An isoleucine, flanked by an arginine and a valine in a positively charged loop, marks this site on the target, a NIPSNAP domain-containing protein. All structures and outcomes here are computed predictions, and real binding may differ.

Target: MPFTEICIYQVKPQKVEEFETLMLEVKSFLEKQEGLLLFRFIKREYRIDMEQIKEGLPPLKINRIVKSVKYMLYWEFDTKESYGMAQKNLYNSYWKSIEKCLIVPHDKYLGEQLF

Starting binder, a 94-residue minibinder: SIEKELIRQLRNALIAYDKEYGDDDDEFPGSYDDFDSDEDFFSYLFDSTDDVIAYLKQLIELLNQDDISEEQRKMIIEIIEILQQLIEVLKKNQ

This is the structural model for those sequences.
Amino acid sequence: MPFTEICIYQVKPQKVEEFETLMLEVKSFLEKQEGLLLFRFIKREYRIDMEQIKEGLPPLKINRIVKSVKYMLYWEFDTKESYGMAQKNLYNSYWKSIEKCLIVPHDKYLGEQLF
Amino acid sequence: SIEKELIRQLRNALIAYDKEYGDDDDEFPGSYDDFDSDEDFFSYLFDSTDDVIAYLKQLIELLNQDDISEEQRKMIIEIIEILQQLIEVLKKNQ
């Protein structure tokens, strides 16, 4: 089963364009890493509205000034070892640039796919 | 100075907006009233004039949404107007 990380970035609103441009570079960088099986980069643009959800209606966009814009990076590796190496290489090359865009340190959740 | 007054106006406008429209999901940085000075507030949000311009752009894009009330829209426009004046002053001081 693939080894999986979900990373949550909380980006300063004034850094959104800078961060998205940077993440295009990171995408190209990650595609070259040994053992990478898949990644997805997701921008949170929709708010949770339980009335909409319970009625099966399409989500509504966030409609207010936010203090952070949230992104998720989902990536899968064939092994923990290849993940560890890719993580080292990513941080060595990009961490300072990523960190400047964040309102708080990012969250990481590490796991294995169950299905 | 004009710059300091505009920073104070920006801070107050964001505090007022957050009081009316703030959400629990925006825990950080907490209240903009919690900064020790207007300068600390401004330095927290913006590293440069380019950051102020980028922030303005995000707010203008927000106004393109249809589901913003007229009261909310008025408050966002007020913030945009302060940002526009601040950018002009910051560029002249370069």

The binder's helices meet the target around Ile65 and Gln14, while its acidic loop faces target Arg64 and Lys67. Swaps are made in the template, the best design so far.

## Candidate 1

Introducing p.Tyr17Asp/p.Tyr32Phe/p.Asp51Glu/p.Gln65Arg is predicted to leave binding about the same, so the template stands. Asp17 still touches target Ile65 but loses tyrosine's hydrogen bond to its backbone, while Glu51 adds one to target Gln14. Gains and losses may cancel.

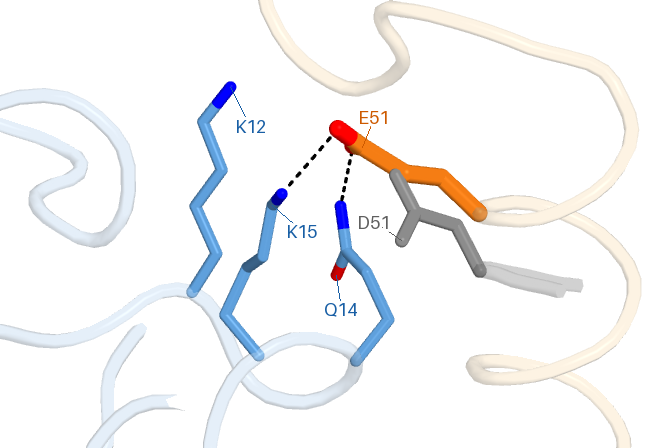
Binder p.Asp51Glu near target Lys12, Gln14 and Lys15, with the old side chain gray, the new orange and target residues blue. The close-ups each come from a single predicted structure, whose polar contacts are dashed; the text follows the consensus of the predictions, so the two can differ.

## Candidate 2

With p.Glu27Tyr/p.Asp51Glu/p.Ile76Thr, predicted binding goes down sharply. Binder position 27 has no lasting contact either way, and Glu51 keeps aspartate's partners. The likelier cause lies in helix 4, where the smaller, polar Thr76 gives up isoleucine's hydrophobic contact with target Ile65.

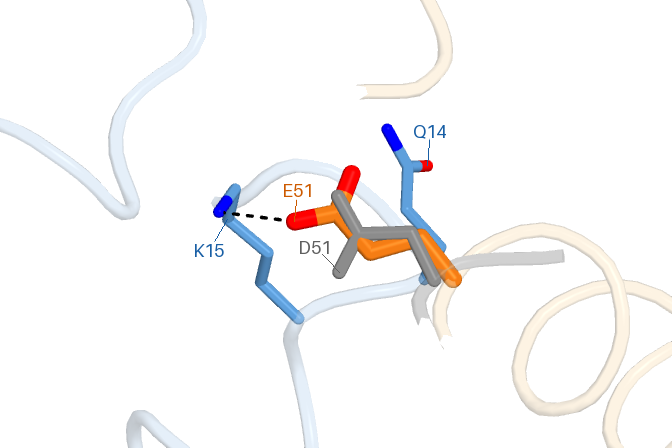
Binder p.Asp51Glu beside target Gln14 and Lys15.

## Candidate 3

Following p.Ala54Leu/p.Tyr55Phe, the modelled complex shows impaired binding. In helix 3, Leu54 rests against target Gln14 as alanine does, while Phe55 keeps target Pro13 but loses Gln14. That polar residue may prefer tyrosine's hydroxyl, or leucine may crowd it.

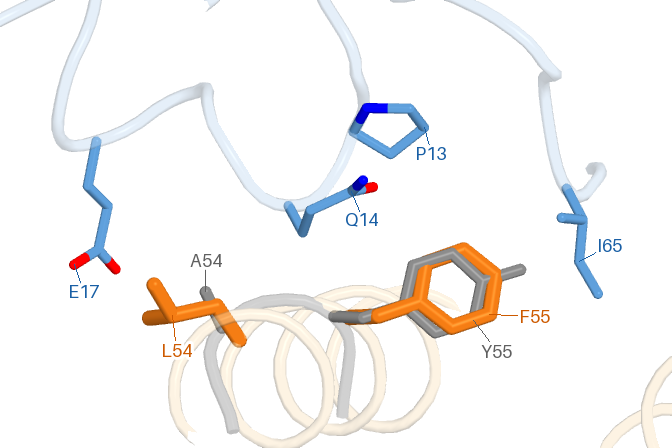
Binder p.Ala54Leu/p.Tyr55Phe with target Pro13, Gln14, Glu17 and Ile65.

## Candidate 4

Assuming the binder acquires p.Ala54Asp/p.Lys57Arg/p.Leu62Glu/p.Gln72Pro, the complex is expected to be far less stable. Arg57 preserves the salt bridge to target Glu17, but Asp54 brings a like charge close to it. Binder Glu62 loses leucine's contact with target Ile65, and Pro72, a likely helix breaker, drops the hydrogen bond to target Asn63.

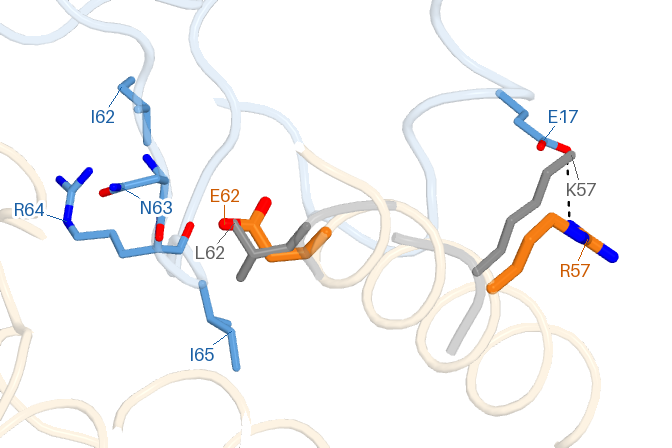
Binder p.Lys57Arg/p.Leu62Glu with target Glu17, Asn63, Arg64 and Ile65.

## Candidate 5

Relative to the template, p.Asp51Glu/p.Gln72Asn seems to favor complex formation in the prediction, and this candidate becomes the template. Both residues keep their partners: target Gln14 and Lys15 for Glu51, the target Asn63 backbone for Asn72. The gain may be indirect, as binder Tyr17 and Asp25 now engage target Arg64.

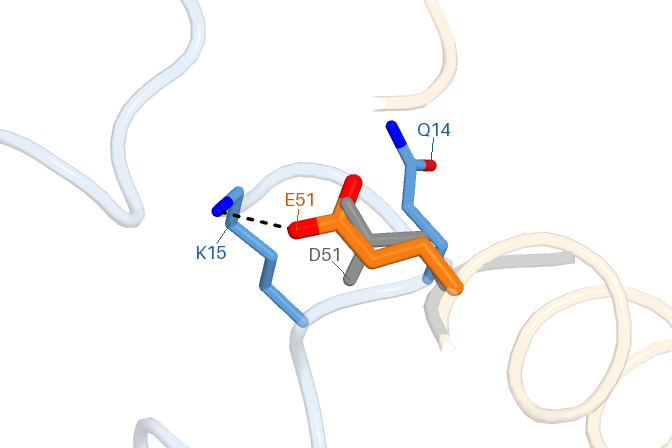
Binder p.Asp51Glu next to target Gln14 and Lys15.

## Candidate 6

Introducing p.Tyr32Phe/p.Glu51Asp/p.Leu62Phe is predicted to lower binding greatly. Phe32 still meets target Lys67, and the shorter Asp51 keeps its salt bridge to target Lys15 but no longer lies against it. Phe62 retains leucine's partners, yet its bulk may displace target Arg64, which loses contact with binder Asp23 and Asp25.

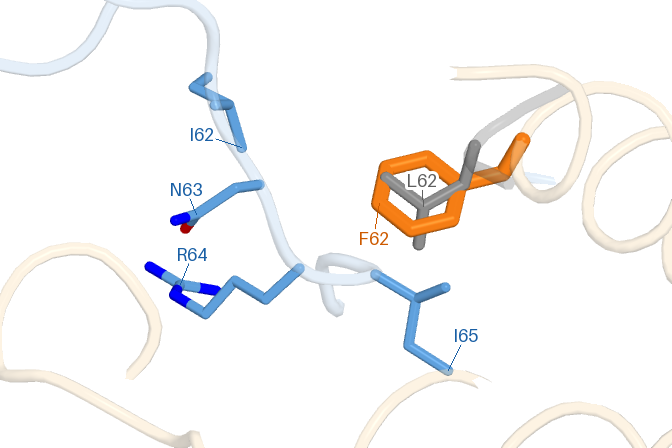
Binder p.Leu62Phe against target Asn63, Arg64 and Ile65.

## Candidate 7

With p.Leu45Arg/p.Glu51Leu, expected binding drops steeply. Arg45 gains contacts with target Lys67 and Ile103, but adds positive charge at an already basic site. Leu51 still touches target Gln14 and Lys15 yet cannot form glutamate's salt bridge, suggesting that shape alone is insufficient here.

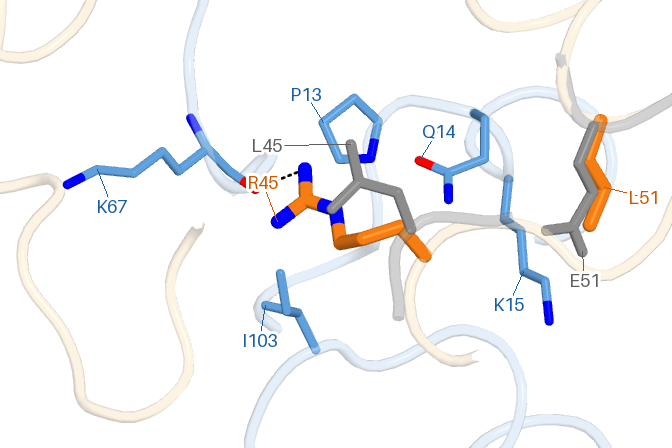
Binder p.Leu45Arg/p.Glu51Leu with target Gln14, Lys15, Lys67 and Ile103.

## Candidate 8

Following p.Tyr21Glu/p.Asp23Pro/p.Leu59Phe, the complex shows badly impaired binding in the model. Glu21 gains a salt bridge to target Arg64, but binder positions 23 and 25 lose theirs. Phe59 stays on target Ile65 while binder Tyr17 leaves it, possibly crowded out by the ring.

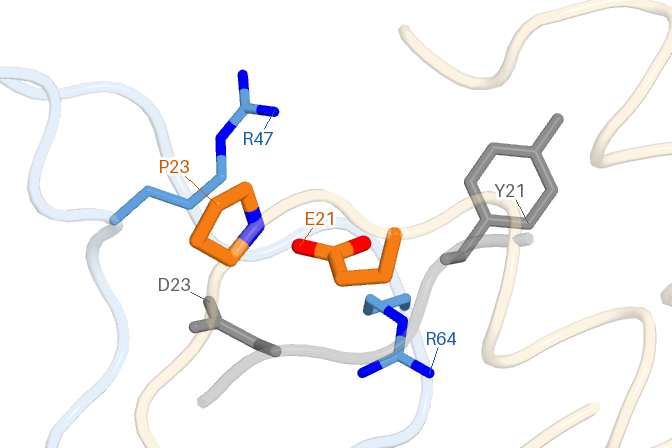
Binder p.Tyr21Glu/p.Asp23Pro near target Arg47 and Arg64.

## Candidate 9

Assuming the binder acquires p.Phe28Gly/p.Gln58Val/p.Gln65Arg, the complex is predicted to be more stable, and these swaps join the template. Gly28 surrenders most contact with target Ile103 and Val104, but its flexibility may let the loop resettle, with binder Pro29 now on Ile103. Val58 trades target Val16 for Pro13, a good nonpolar match. Binder Arg65 exchanges target Lys61 for Asn63 and hydrogen-bonds to the target Ile62 backbone.

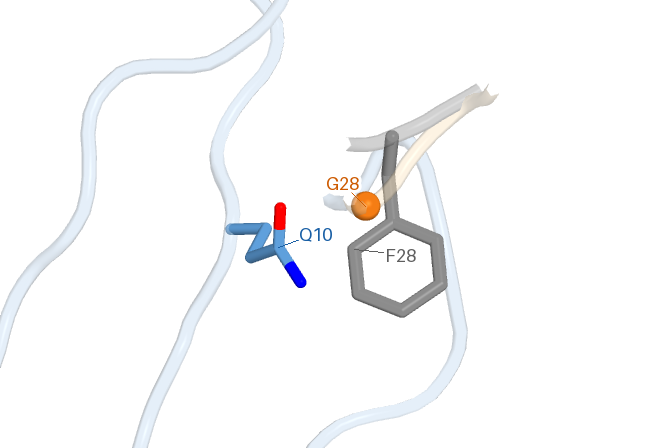
Binder p.Phe28Gly near target Gln10, with the old binder laid onto the new pose.

## Candidate 10

Relative to the template, p.Gly28Asn/p.Glu51Phe/p.Asp67Glu seems to strongly disfavor the modelled complex. Asn28 finds no stable partner, and binder Glu67 loses the backbone hydrogen bond to target Asn63. Phe51 forfeits glutamate's salt bridges to target Lys12 and Lys15 and its hydrogen bond to Gln14, probably the main cost.

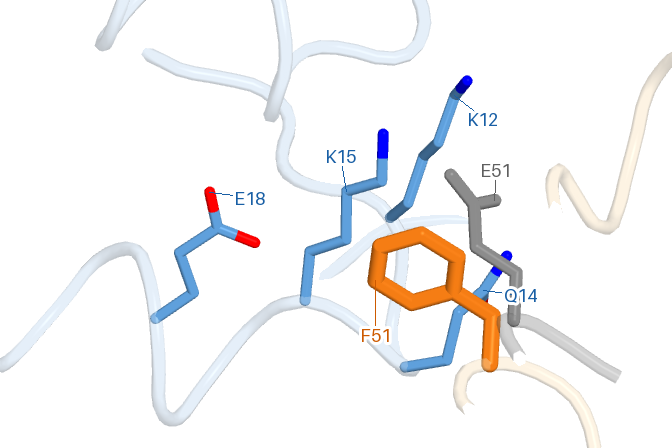
Binder p.Glu51Phe among target Lys12, Gln14, Lys15 and Glu18.

## Candidate 11

Introducing p.Gly30Pro/p.Phe46Tyr/p.Leu62Ile/p.Ile68Val is expected to raise binding, making this the template. Binder Ile62 leaves target Arg64 but keeps Ile65, binder Tyr46 stays on target Gln14, and Val68 remains peripheral. Pro30 loses glycine's backbone hydrogen bond to target Lys67 but may stiffen the loop, where binder Asp23 and Asp26 gain salt bridges to target Arg64 and Lys67, respectively.

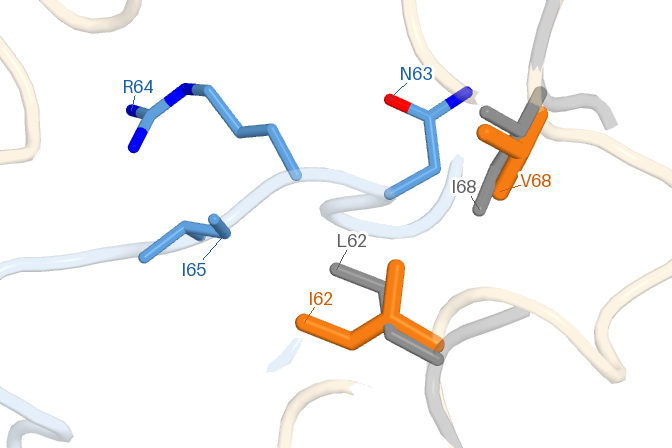
Binder p.Leu62Ile/p.Ile68Val beside target Asn63, Arg64 and Ile65.

## Candidate 12

With p.Tyr17Asp/p.Asp26Asn/p.Leu59Glu, computed binding falls a long way. Asp17 trades target Ile65 for a salt bridge to Arg64, though this swap is tolerated in candidate 1. Likelier causes are neutral Asn26, which loses the salt bridges to target Arg64 and Lys67, and Glu59, which sets a charge against hydrophobic target Ile65.

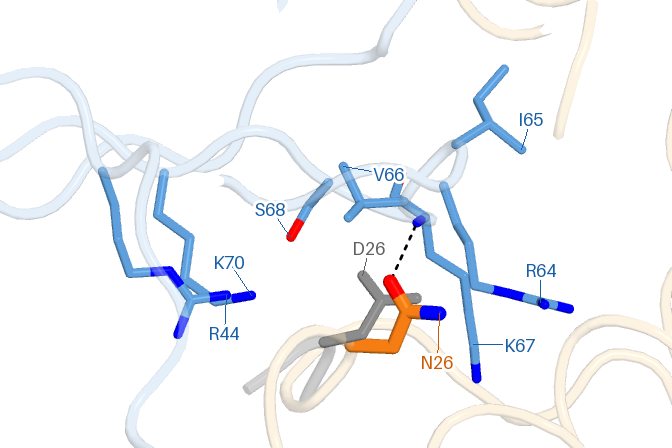
Binder p.Asp26Asn with target Arg64, Val66, Lys67 and Ser68.

## Candidate 13

Following p.Ala54Arg/p.Ile76Tyr, predicted binding is severely impaired. The binder cannot be placed reliably, so its new contacts are unknown. The template's Ala54 and Ile76 sit against target Gln14 and Ile65, respectively, where larger side chains may not fit.

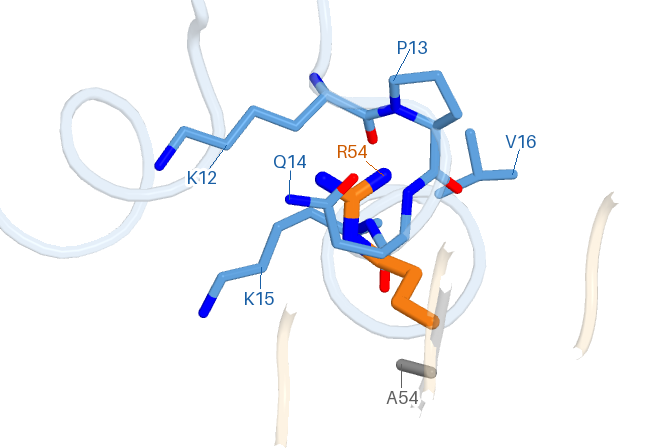
Binder p.Ala54Arg near target Pro13, Gln14 and Lys15, laid onto the earlier design's pose.

## Candidate 14

Assuming the binder acquires p.Asp26Gln/p.Tyr55Gln/p.Leu59Tyr, the modelled complex will be much less stable. Gln55 and Tyr59 still reach target Gln14 and Ile65, respectively. Gln26 loses aspartate's whole network along target Arg64 to Ser68, again suggesting that this position needs its charge.

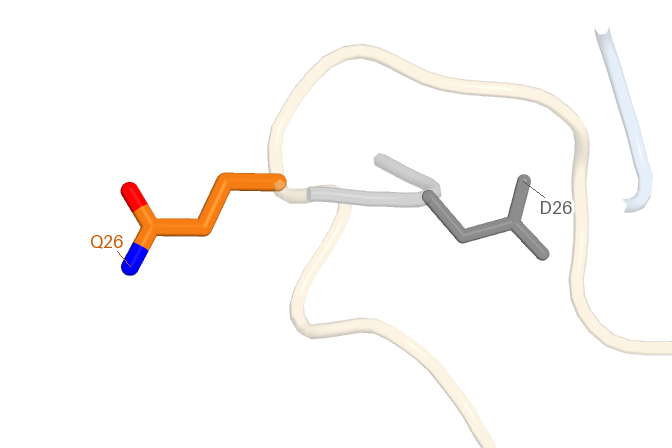
Binder p.Asp26Gln, with the old binder laid onto the new pose and no target residue close enough to draw.

## Candidate 15

Relative to the template, p.Tyr21Gly/p.Asp23Glu/p.Glu51His/p.Leu59Met is predicted to heavily disfavor complex formation. No dependable pose emerges to explain why. His51 removes the charge facing target Lys12 and Lys15, and Gly21 may loosen helix 1 beside target Arg64.

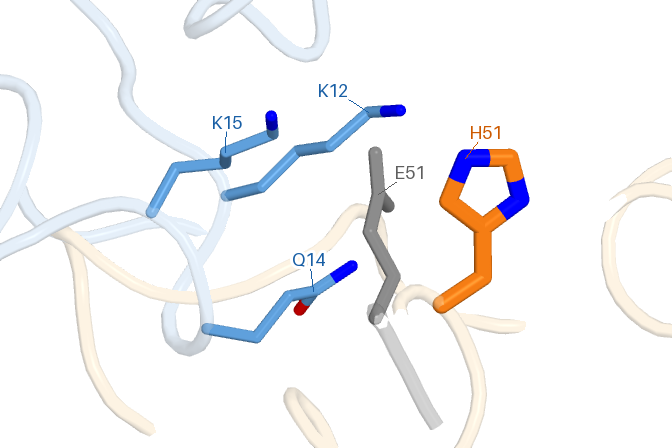
Binder p.Glu51His near target Lys12, Gln14 and Lys15, laid onto the earlier design's pose.

## Candidate 16

Introducing p.Asp23Glu/p.Asp25Glu/p.Ser31Ile/p.Leu59Trp is predicted to lower binding. Glu23 keeps the salt bridge to target Arg64, and Ile31 only grazes target Lys67. The longer Glu25 forms a salt bridge with target Arg44 but loses Ile48 and Arg64. Trp59 still touches target Ile65, though its bulk may disturb its neighbors.

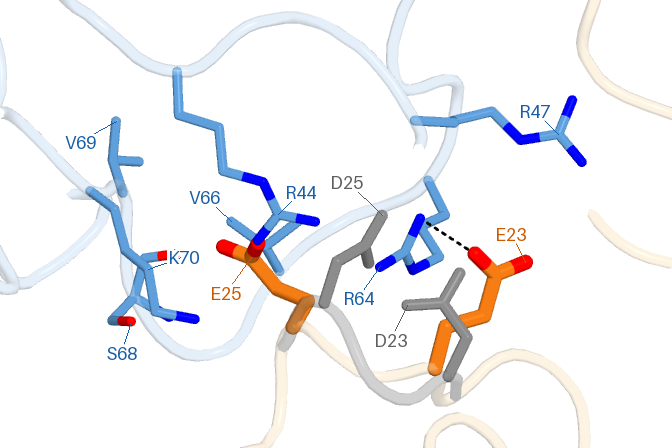
Binder p.Asp23Glu/p.Asp25Glu with target Arg44, Arg64 and Lys70.

## The final design

Candidate 11 is the best overall, carrying the swaps of candidates 5, 9 and 11. Its interface is confidently modelled, and its predicted binding far exceeds that of the start.

Final binder: SIEKELIRQLRNALIAYDKEYGDDDDEGPPSYDDFDSDEDFFSYLYDSTDEVIAYLKVLIEILNRDDVSEENRKMIIEIIEILQQLIEVLKKNQ

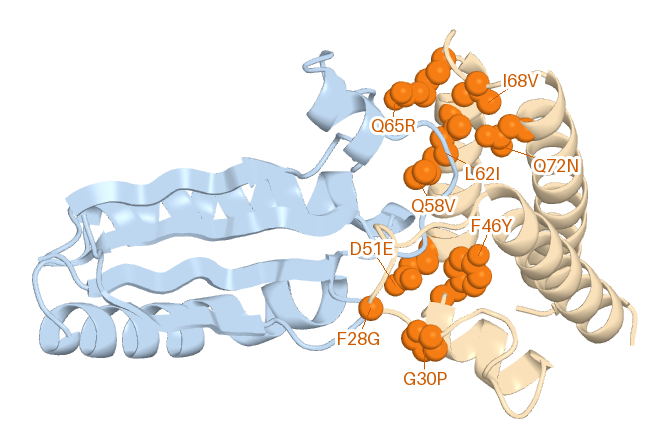
The final complex, with the target pale blue, the binder pale orange and side chains that differ from the start as orange spheres.

## What the target wants

No swap is tested alone, so individual preferences are inferences. Around target Ile65, the predictions favor medium aliphatic side chains, binder Leu59, Ile62 and Ile76, alongside Tyr17. Every candidate with an aromatic or polar residue at binder position 59, 62 or 76 fares worse.

The target's basic residues call for acids: binder Asp23, Asp25 and especially Asp26 toward the Arg64–Lys67 loop, and Glu51 toward Lys12 and Lys15. Beside target Pro13 and Gln14, the predictions favor a small Ala54 with Tyr55 and Val58. The binder's loop does best with Gly28 and Pro30. Avoid neutralizing binder positions 26 and 51, enlarging or charging position 54, and crowding target Ile65.